The target is tyrosine-protein phosphatase yvh1 isoform X1 from Copidosoma floridanum, possibly just one domain of it.

Target sequence: MHGYVYIHITQIKCKRCRSLLFTEEASPPLDSHGQLIKAGERSTKCNSDVPEECLFLAEENMPDWVQEVVDRENWIKGKLYCPLCHARIGSFDFVSTKKCNCGEYVPPPIRITYSKVDSPHR

Starting nanobody, numbered sequentially along the chain: QVQLVETGGGLVQAGGSLRLSCATSGFTISKYATGWYRQAPGKERELVASIFSSGKIKYADSVKGRFTISRDNAKNTISLEMNSLKPDDTAVYYCNIRIYGKYGGNNWGQGTQVTVSS

Predicted starting complex, target first:
């Protein structure tokens, strides 16, 4: 008698072409304070009830296609586009120290715009 | 207080060597990505080398094989051994700890000048 172990892999896909951009296991999404966003949850902007417009990724866990762009841009800053259809997905910035709305935190360096992806964090 | 202080810069002849050191305080450096950036006059800052919290190391292509980054977690120091220096390596070198979250506002030092003469 065996129970089943269900492995839930939450996929983040390009909204335009539906290509896989990353999985939550490989690239855990973070809020603007660098804390993990749990599956099915939506973060808000700090010090408000307004929904966050972006999810964030840490540099250690960035998808390979993101790392290729970051390397090409010398780890400074740039825009991110879907590797298949070239739709705008987000941006990165490794040199800014701009803090979030509450003034206490510097967000993680990689931003993925919610409106450009299909995500369970909507 | 988060602090980063770079030392070891100077003037060196092409082909020479320098060792940069970054003294850090106010946090545990093994928990964060750390590294070195540089900025030449009229250019934007660029990555030279980094150590991720996992211990993985990344070098810019222009310095691979010539530079070695290291981290001493017990002393809270980050070092950059620079060999086979070229005039194009001339820049201000900045220690960096990529801290997001509450400590992020103090994640750069003041920089140390490296000048490589031909």
């Amino acid at each position: 008698m065996h129970g089943y172990v269900y492995i839930h892999i939450t996929q983040i896909k390009c909204k335009r072409c539906r290509s896989l951009l990353f999985t939550e296991e490989a690239s855990p999404p973070l809020d603007s304070h660098g804390q993990l966003i749990k599956a099915g949850e939506r973060s808000t902007k700090c010090n408000s009830d307004v929904p966050e417009e972006c999810l964030f990724l840490a540099e250690e866990n960035m998808p390979d296609w993101v790392q290729e762009v970051v390397d090409r841009e010398n780890w400074i800053k740039g825009k991110l586009y879907c590797p298949l259809c070239h739709a705008r997905i987000g941006s990165f910035d490794f040199v800014s120290t701009k803090k979030c709305n509450c003034g206490e935190y510097v967000p993680p360096p990689i931003r993925i715009t919610y409106s450009k992806v299909d995500s369970p964090h909507r | 207080q988060v602090q980063l202080v770079e030392t070891g810069g100077g003037l060196v002849q092409a082909g020479g060597s320098l060792r940069l050191s970054c003294a850090t305080s106010g946090f545990t450096i093994s928990k964060y990505a750390t590294g070195w950036y540089r900025q030449a006059p009229g250019k934007e800052r660029e990555l030279v080398a980094s150590i991720f919290s996992s211990g993985k190391i990344k070098y810019a292509d222009s310095v691979k094989g010539r530079f070695t980054i290291s981290r001493d977690n017990a002393k809270n120091t980050i070092s950059l051994e620079m060999n086979s220096l070229k005039p194009d390596d001339t820049a201000v070198y900045y220690c960096n700890i990529r801290i997001y979250g509450k400590y992020g506002g103090n994640n750069w030092g003041q920089g140390t000048q490296v000048t490589v003469s031909s």

All structures and effects here come from comparing computer predictions, and none is measured.

Q: What does Y103G, in the binder's CDR3, do to the starting design?

A: It is expected to enhance affinity, and this design becomes the running best. Tyr103 has no consistent contact, whereas Gly103 forms a backbone hydrogen bond with target Glu104. Glycine's flexibility may let the loop settle closer. The binder's Tyr100 also gains a hydrogen bond to target Glu59, and its Asn106 now rests on target Val95.

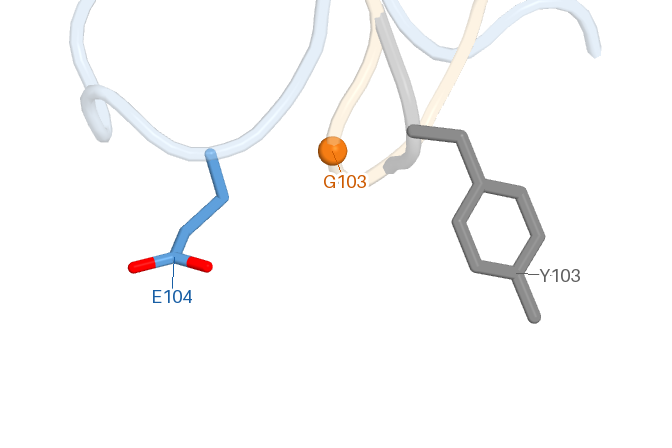
Y103G is shown by target Glu104, with the old side chain gray, the new one orange and the target blue. Each close-up shows one of several predicted models, with close polar atoms joined by dashes; the text counts only contacts that most of the models share.

Q: How does the running best, carrying Y103G, respond to A33I in CDR1 and G101M in CDR3?

A: Predicted affinity decreases sharply, and neither swap is kept. Ile33 lies against target Glu59 and Glu60, where alanine only grazed Glu59. Met101 loses the backbone hydrogen bond that glycine made with target Val106. Hydrophobic bulk beside acids and a less flexible loop are both plausible costs.

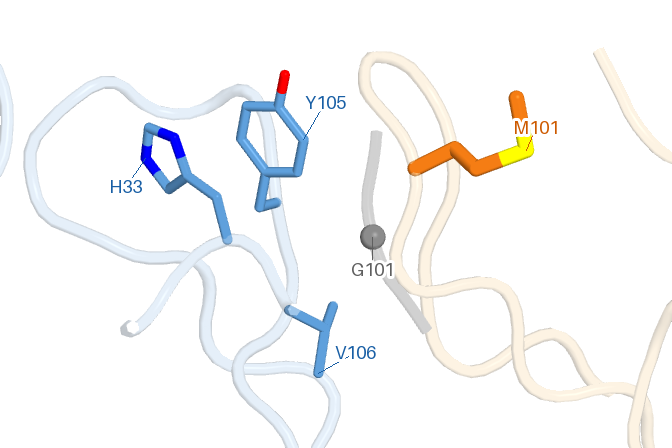
G101M is shown with target His33, Tyr105 and Val106.

Q: What follows from Y100R and K102G, both in CDR3?

A: The predicted effect is negative, so the running best stands. Tyr100 hydrogen-bonds to target Glu59 and sits against Pro109, but arginine merely brushes target Tyr105. Gly102 gives up lysine's contact with that tyrosine. The binder's Gly101 and Gly103 also lose their backbone hydrogen bonds, suggesting that the loop loosens.

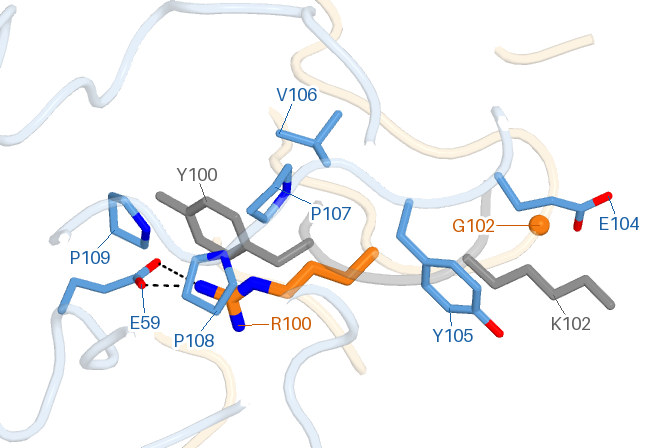
Y100R and K102G are shown with target Glu59 and the stretch from Glu104 to Pro109.

Q: How does a trial of S53D in CDR2, with G105L and N106D in CDR3, fare?

A: It brings a large predicted loss and is set aside. Asp53 puts a negative charge near target Glu60, where serine had no stable contact. Leu105, like glycine, only skims the target. Asp106 touches target Thr97 but loses asparagine's contact with Val95 and its hydrogen bond to the Phe94 backbone, perhaps because aspartate's side chain cannot donate one.

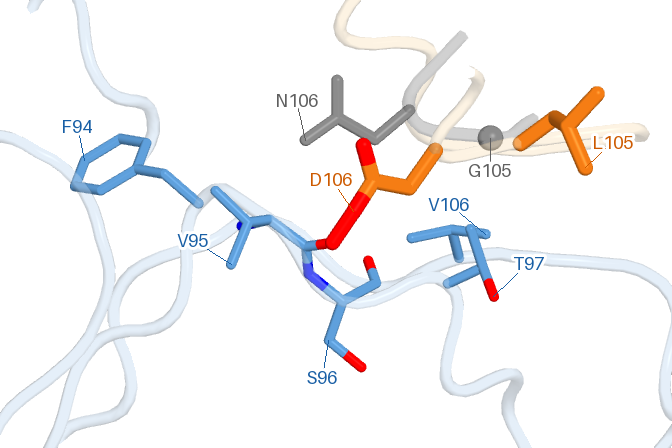
N106D and G105L are shown with target Phe94 to Thr97 and Val106.

Q: What happens with F52Y in CDR2, plus I99L and N106F in CDR3?

A: The design is far inferior by the score and is dropped. Tyr52 keeps phenylalanine's contact with target Trp75 and adds Glu59, while position 99 still only grazes target Val106. Phe106 spreads over target Phe94 to Thr97 but forfeits asparagine's hydrogen bond. The binder's Tyr100 also loses hold of target Glu59 and Pro109. The added packing seemingly cannot repay these losses.

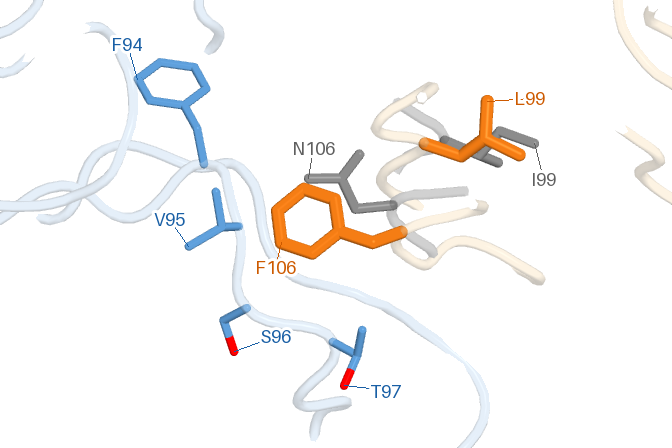
N106F and I99L are shown with target Phe94, Val95, Ser96 and Thr97.

Q: What is the effect of A33D in CDR1 together with N106D?

A: The pair is expected to reduce affinity greatly and is not kept. No reliable binding pose emerges, so the new contacts are unknown. Ala33 lies near target Glu59, which might repel an aspartate, and Asp106 again removes the amide that bonded to the backbone of target Phe94.

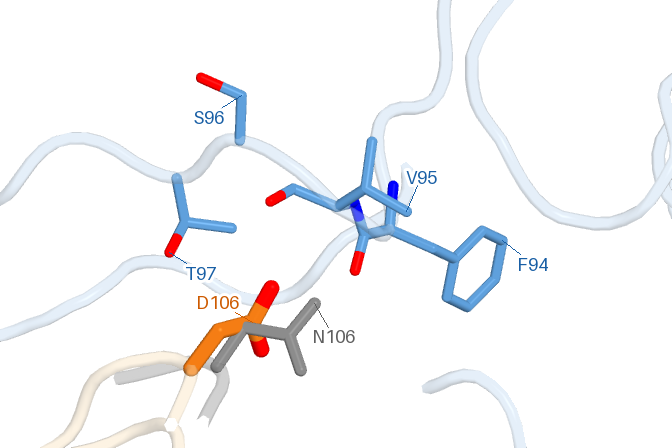
N106D is shown with target Phe94 to Thr97.

Q: Where do F52D and K58I in CDR2, with Y100Q in CDR3, lead?

A: They lead to a large predicted loss, leaving the running best unchanged. The binder again cannot be placed with confidence. Before the swaps, Phe52 and Lys58 both lie against target Trp75, Lys58 forms a salt bridge with target Asp71, and Tyr100 holds target Glu59 and Pro109. Removing two rings and a charge pair probably strips away too much support.

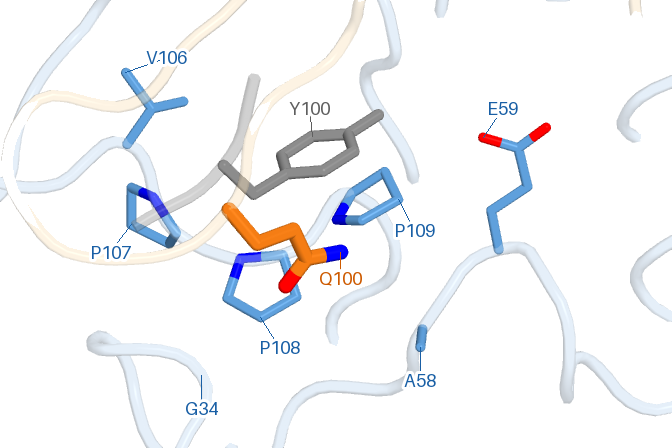
Y100Q is shown with target Gly34, Ala58, Glu59 and Val106 to Pro109.

Q: What comes of S53T in CDR2 and G104E in CDR3?

A: Predicted affinity decreases, and both swaps are discarded. Neither serine nor threonine at 53 makes a lasting contact, and the new glutamate loses glycine's faint touch on target Lys99 and Val106. These small changes do not explain the result, though the loop may need glycine's flexibility.

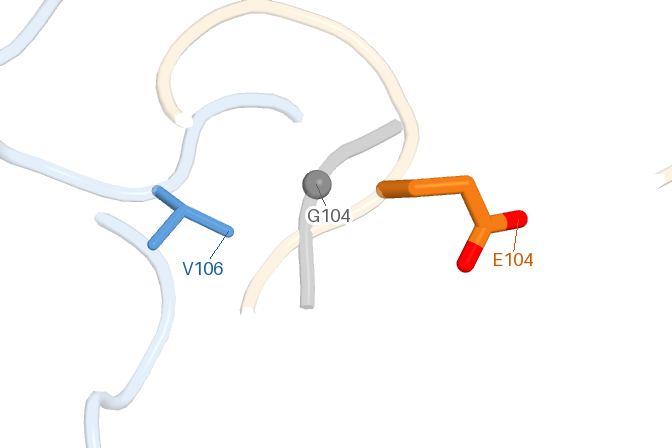
G104E is shown with target Val106.

Q: How do K102L and N106E, both in CDR3, compare with the running best?

A: The design is inferior by the score and goes no further. Leu102 keeps lysine's contact with target Tyr105 and adds target Glu104. Glu106, however, has no settled contact, so asparagine's hold on target Phe94 and Val95 is gone. That seems the likelier cost, although neither swap is tested alone.

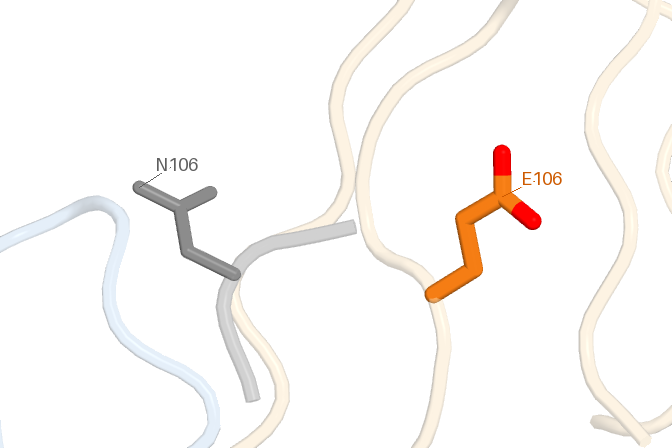
N106E is shown with the old binder laid onto the new pose and no target residue near enough to draw.

Q: What do F52L in CDR2 and Y100D in CDR3 do?

A: Their predicted effect is strongly negative, and they are not carried forward. Leu52 still meets target Trp75, as phenylalanine did. Asp100 loses tyrosine's hydrogen bond to target Glu59 and only skims Val106, Pro107 and Pro109. The binder's Arg98 loses its salt bridge with Glu59 too. A short acid probably suits this mix of acidic and nonpolar neighbors poorly.

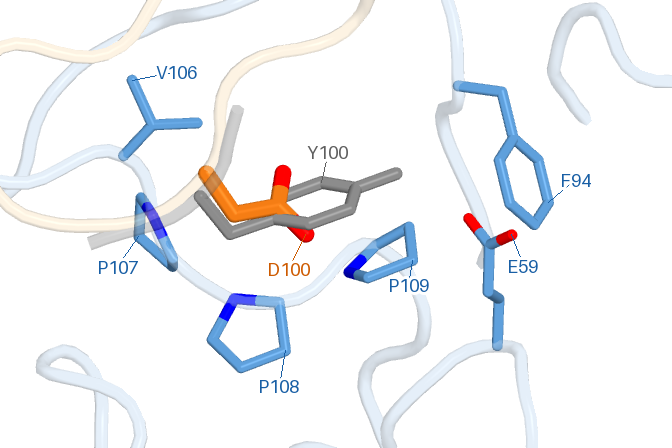
Y100D is shown with target Glu59, Phe94 and Val106 to Pro109.

Q: What is the result of Y100N and G103K in CDR3?

A: They are expected to reduce affinity, so the running best stays. Asn100 touches target Pro108 in place of tyrosine's contacts with Glu59 and Pro109. Lys103 finds no steady partner and loses the backbone hydrogen bond to target Glu104. Like tyrosine before it, lysine at 103 may keep the loop from approaching as glycine does.

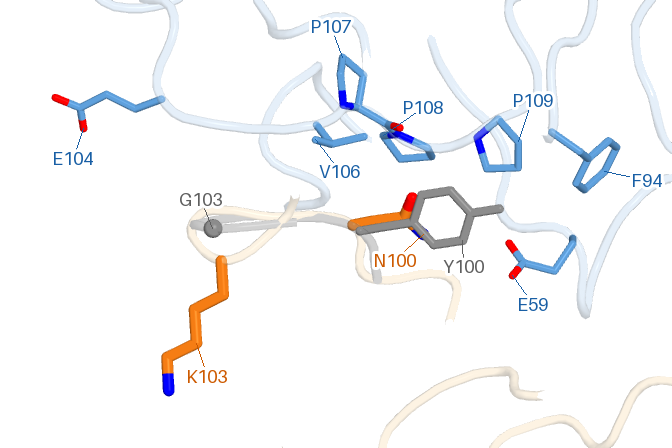
Y100N and G103K are shown with target Glu59, Phe94, Glu104 and Val106 to Pro109.

Q: How does the binder respond to K102W and N106W in CDR3?

A: Predicted affinity decreases steeply, and the pair is dropped. Trp102 simply repeats lysine's contact with target Tyr105. Trp106 makes no consistent contact, giving up asparagine's links to target Phe94 and Val95. Large rings appear to offer little without a surface to settle against.

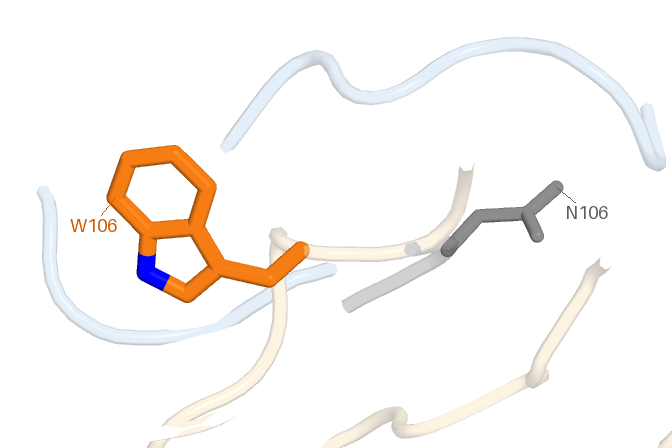
N106W is shown with the old binder laid onto the new pose and no target residue within drawing range.

Q: What happens when CDR3 takes R98K and G104K?

A: A large predicted loss results, and neither is kept. Lys98 lies against target Glu59 and Phe94 but lacks arginine's salt bridge to Glu59, so matching the charge seems insufficient. Lys104 loses even glycine's light contacts. The binder's Tyr37 and Gly101 also lose hydrogen bonds to the backbones of target Trp75 and Val106, respectively.

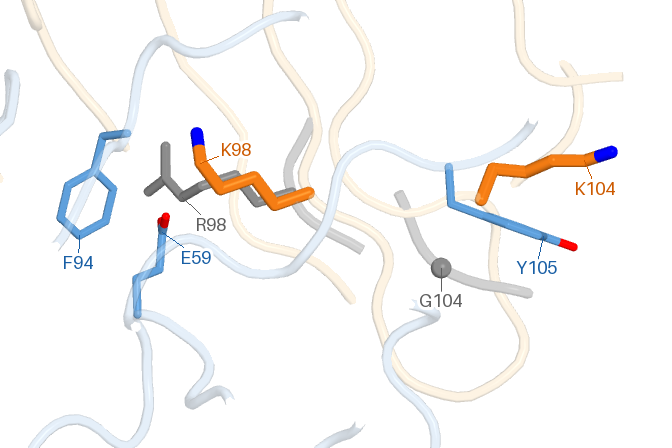
R98K and G104K are shown with target Glu59, Phe94 and Tyr105, the old binder laid onto the new pose.

Q: How do S53E in CDR2 and I99G in CDR3 fare?

A: They bring a predicted gain and join Y103G in the running best. The direct contacts do not explain it: Glu53, replacing an idle serine, sits near the like-charged target Glu60, and Gly99 grazes target Val106 just as isoleucine did. The binder's Tyr100 trades target Glu59 and Pro109 for Leu30, Gly34 and Ala58. Glycine may let the loop rearrange, but neither swap can be credited alone.

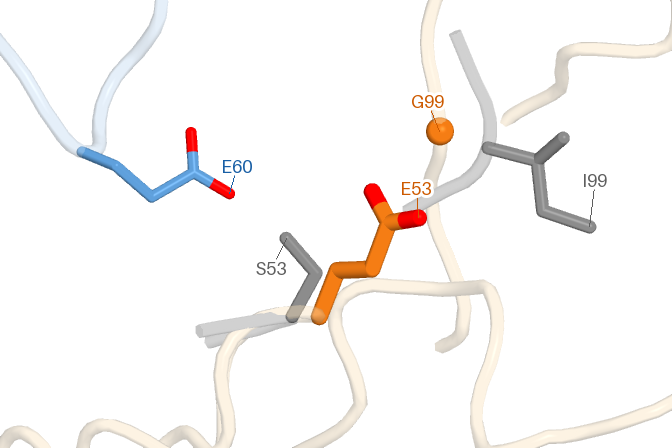
S53E and I99G are shown with target Glu60.

Q: What follows from I57L in CDR2, with Y100F and K102D in CDR3?

A: The design is superior by the score, and all three swaps enter the running best. Position 57 has no regular contact before or after. Phe100 leaves tyrosine's patch and only brushes target Ser96 and Thr97, while Asp102 gives up target Tyr105.

The whole pose shifts. The binder's Tyr32 now meets target Lys99 and Val106, and its Tyr37 reaches Val95. Meanwhile, its Lys58 and Arg98 lose their salt bridges, and Gly101 its backbone bond. The benefit probably comes from this new seating more than from contacts made by the swapped side chains.

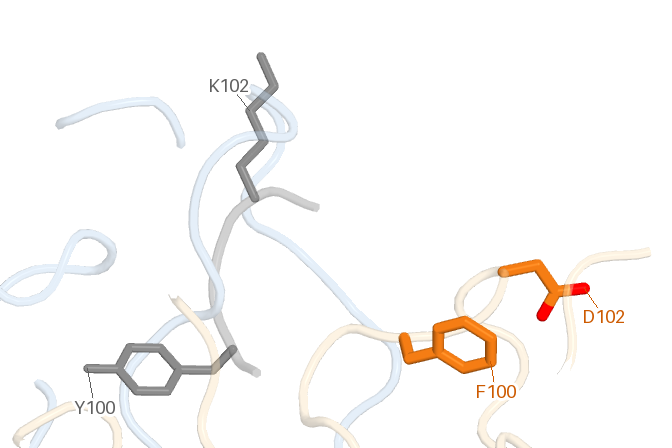
Y100F and K102D are shown with the old binder laid onto the new pose and no target residue close enough to draw.

Q: What does E53T, in CDR2, do to the running best?

A: The predicted effect is about neutral, and Glu53 stays. Glutamate lightly touches target Glu59 and Val106, and threonine only Glu59. The binder's Arg98 loses a hydrogen bond to the backbone of target Phe94 at little apparent cost. In this pose, the acid at 53 seems dispensable.

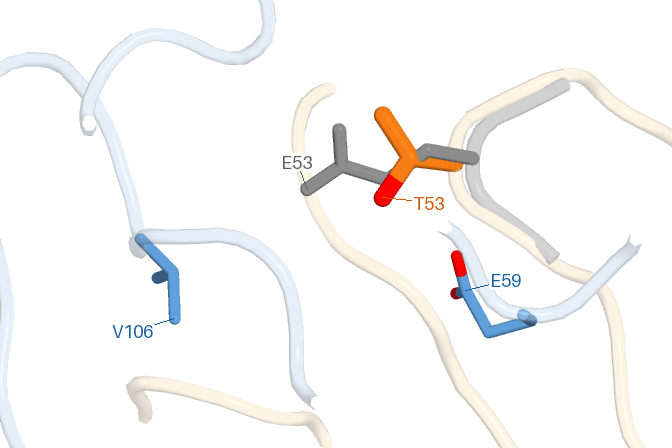
E53T is shown with target Glu59 and Val106.

The overall best design carries S53E, I57L, I99G, Y100F, K102D and Y103G. It is far superior to the start by the score, and its interface is predicted with confidence.

Final sequence: QVQLVETGGGLVQAGGSLRLSCATSGFTISKYATGWYRQAPGKERELVASIFESGKLKYADSVKGRFTISRDNAKNTISLEMNSLKPDDTAVYYCNIRGFGDGGGNNWGQGTQVTVSS

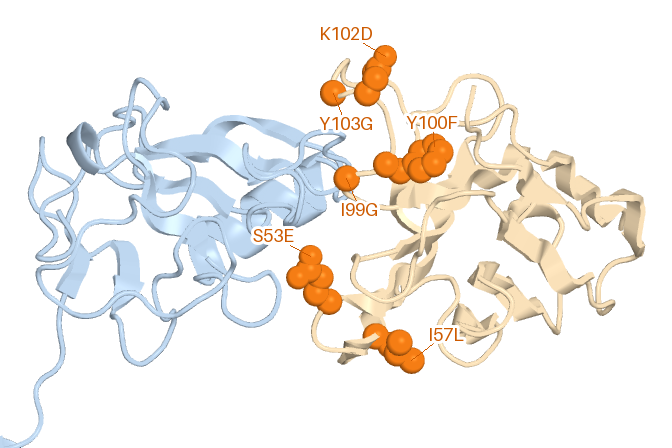
The final complex is shown with the target pale blue, the binder pale orange and the side chains that differ from the start as orange spheres.

The predictions favor a binder that covers two parts of this target. Around target Asn74, Trp75 and Ile76, they favor aromatic and long side chains: the binder's Tyr37, Leu47, Phe52 and Lys58 all rest on Trp75, while Glu44, Arg45 and Leu47 hydrogen-bond to Asn74. Nearby, the small hydroxyl side chain of the binder's Ser54 bonds to target Glu60.

Along target Asp93 to Thr97, they favor a flexible, glycine-rich CDR3. The binder's Gly99 bonds to target Ser96, and Gly103, Gly104 and Gly105 bond to Thr97, all through their own backbones. Its Arg98 supplies hydrogen bonds to the backbones of target Asp93, Phe94 and Pro107. Its Tyr37 and Trp108 cover target Val95, and Tyr32 covers target Lys99 and Val106.

The predictions argue against replacing the binder's Ala33, Phe52, Arg98 or Asn106, adding side chains to its CDR3 glycines, or putting a polar, nonaromatic residue at 100. Those swaps were all tried in combinations and before the pose shifted, so each warning is provisional. Overall, the models favor aromatic cover for the target's nonpolar patches and a loop supple enough to hydrogen-bond through its backbone.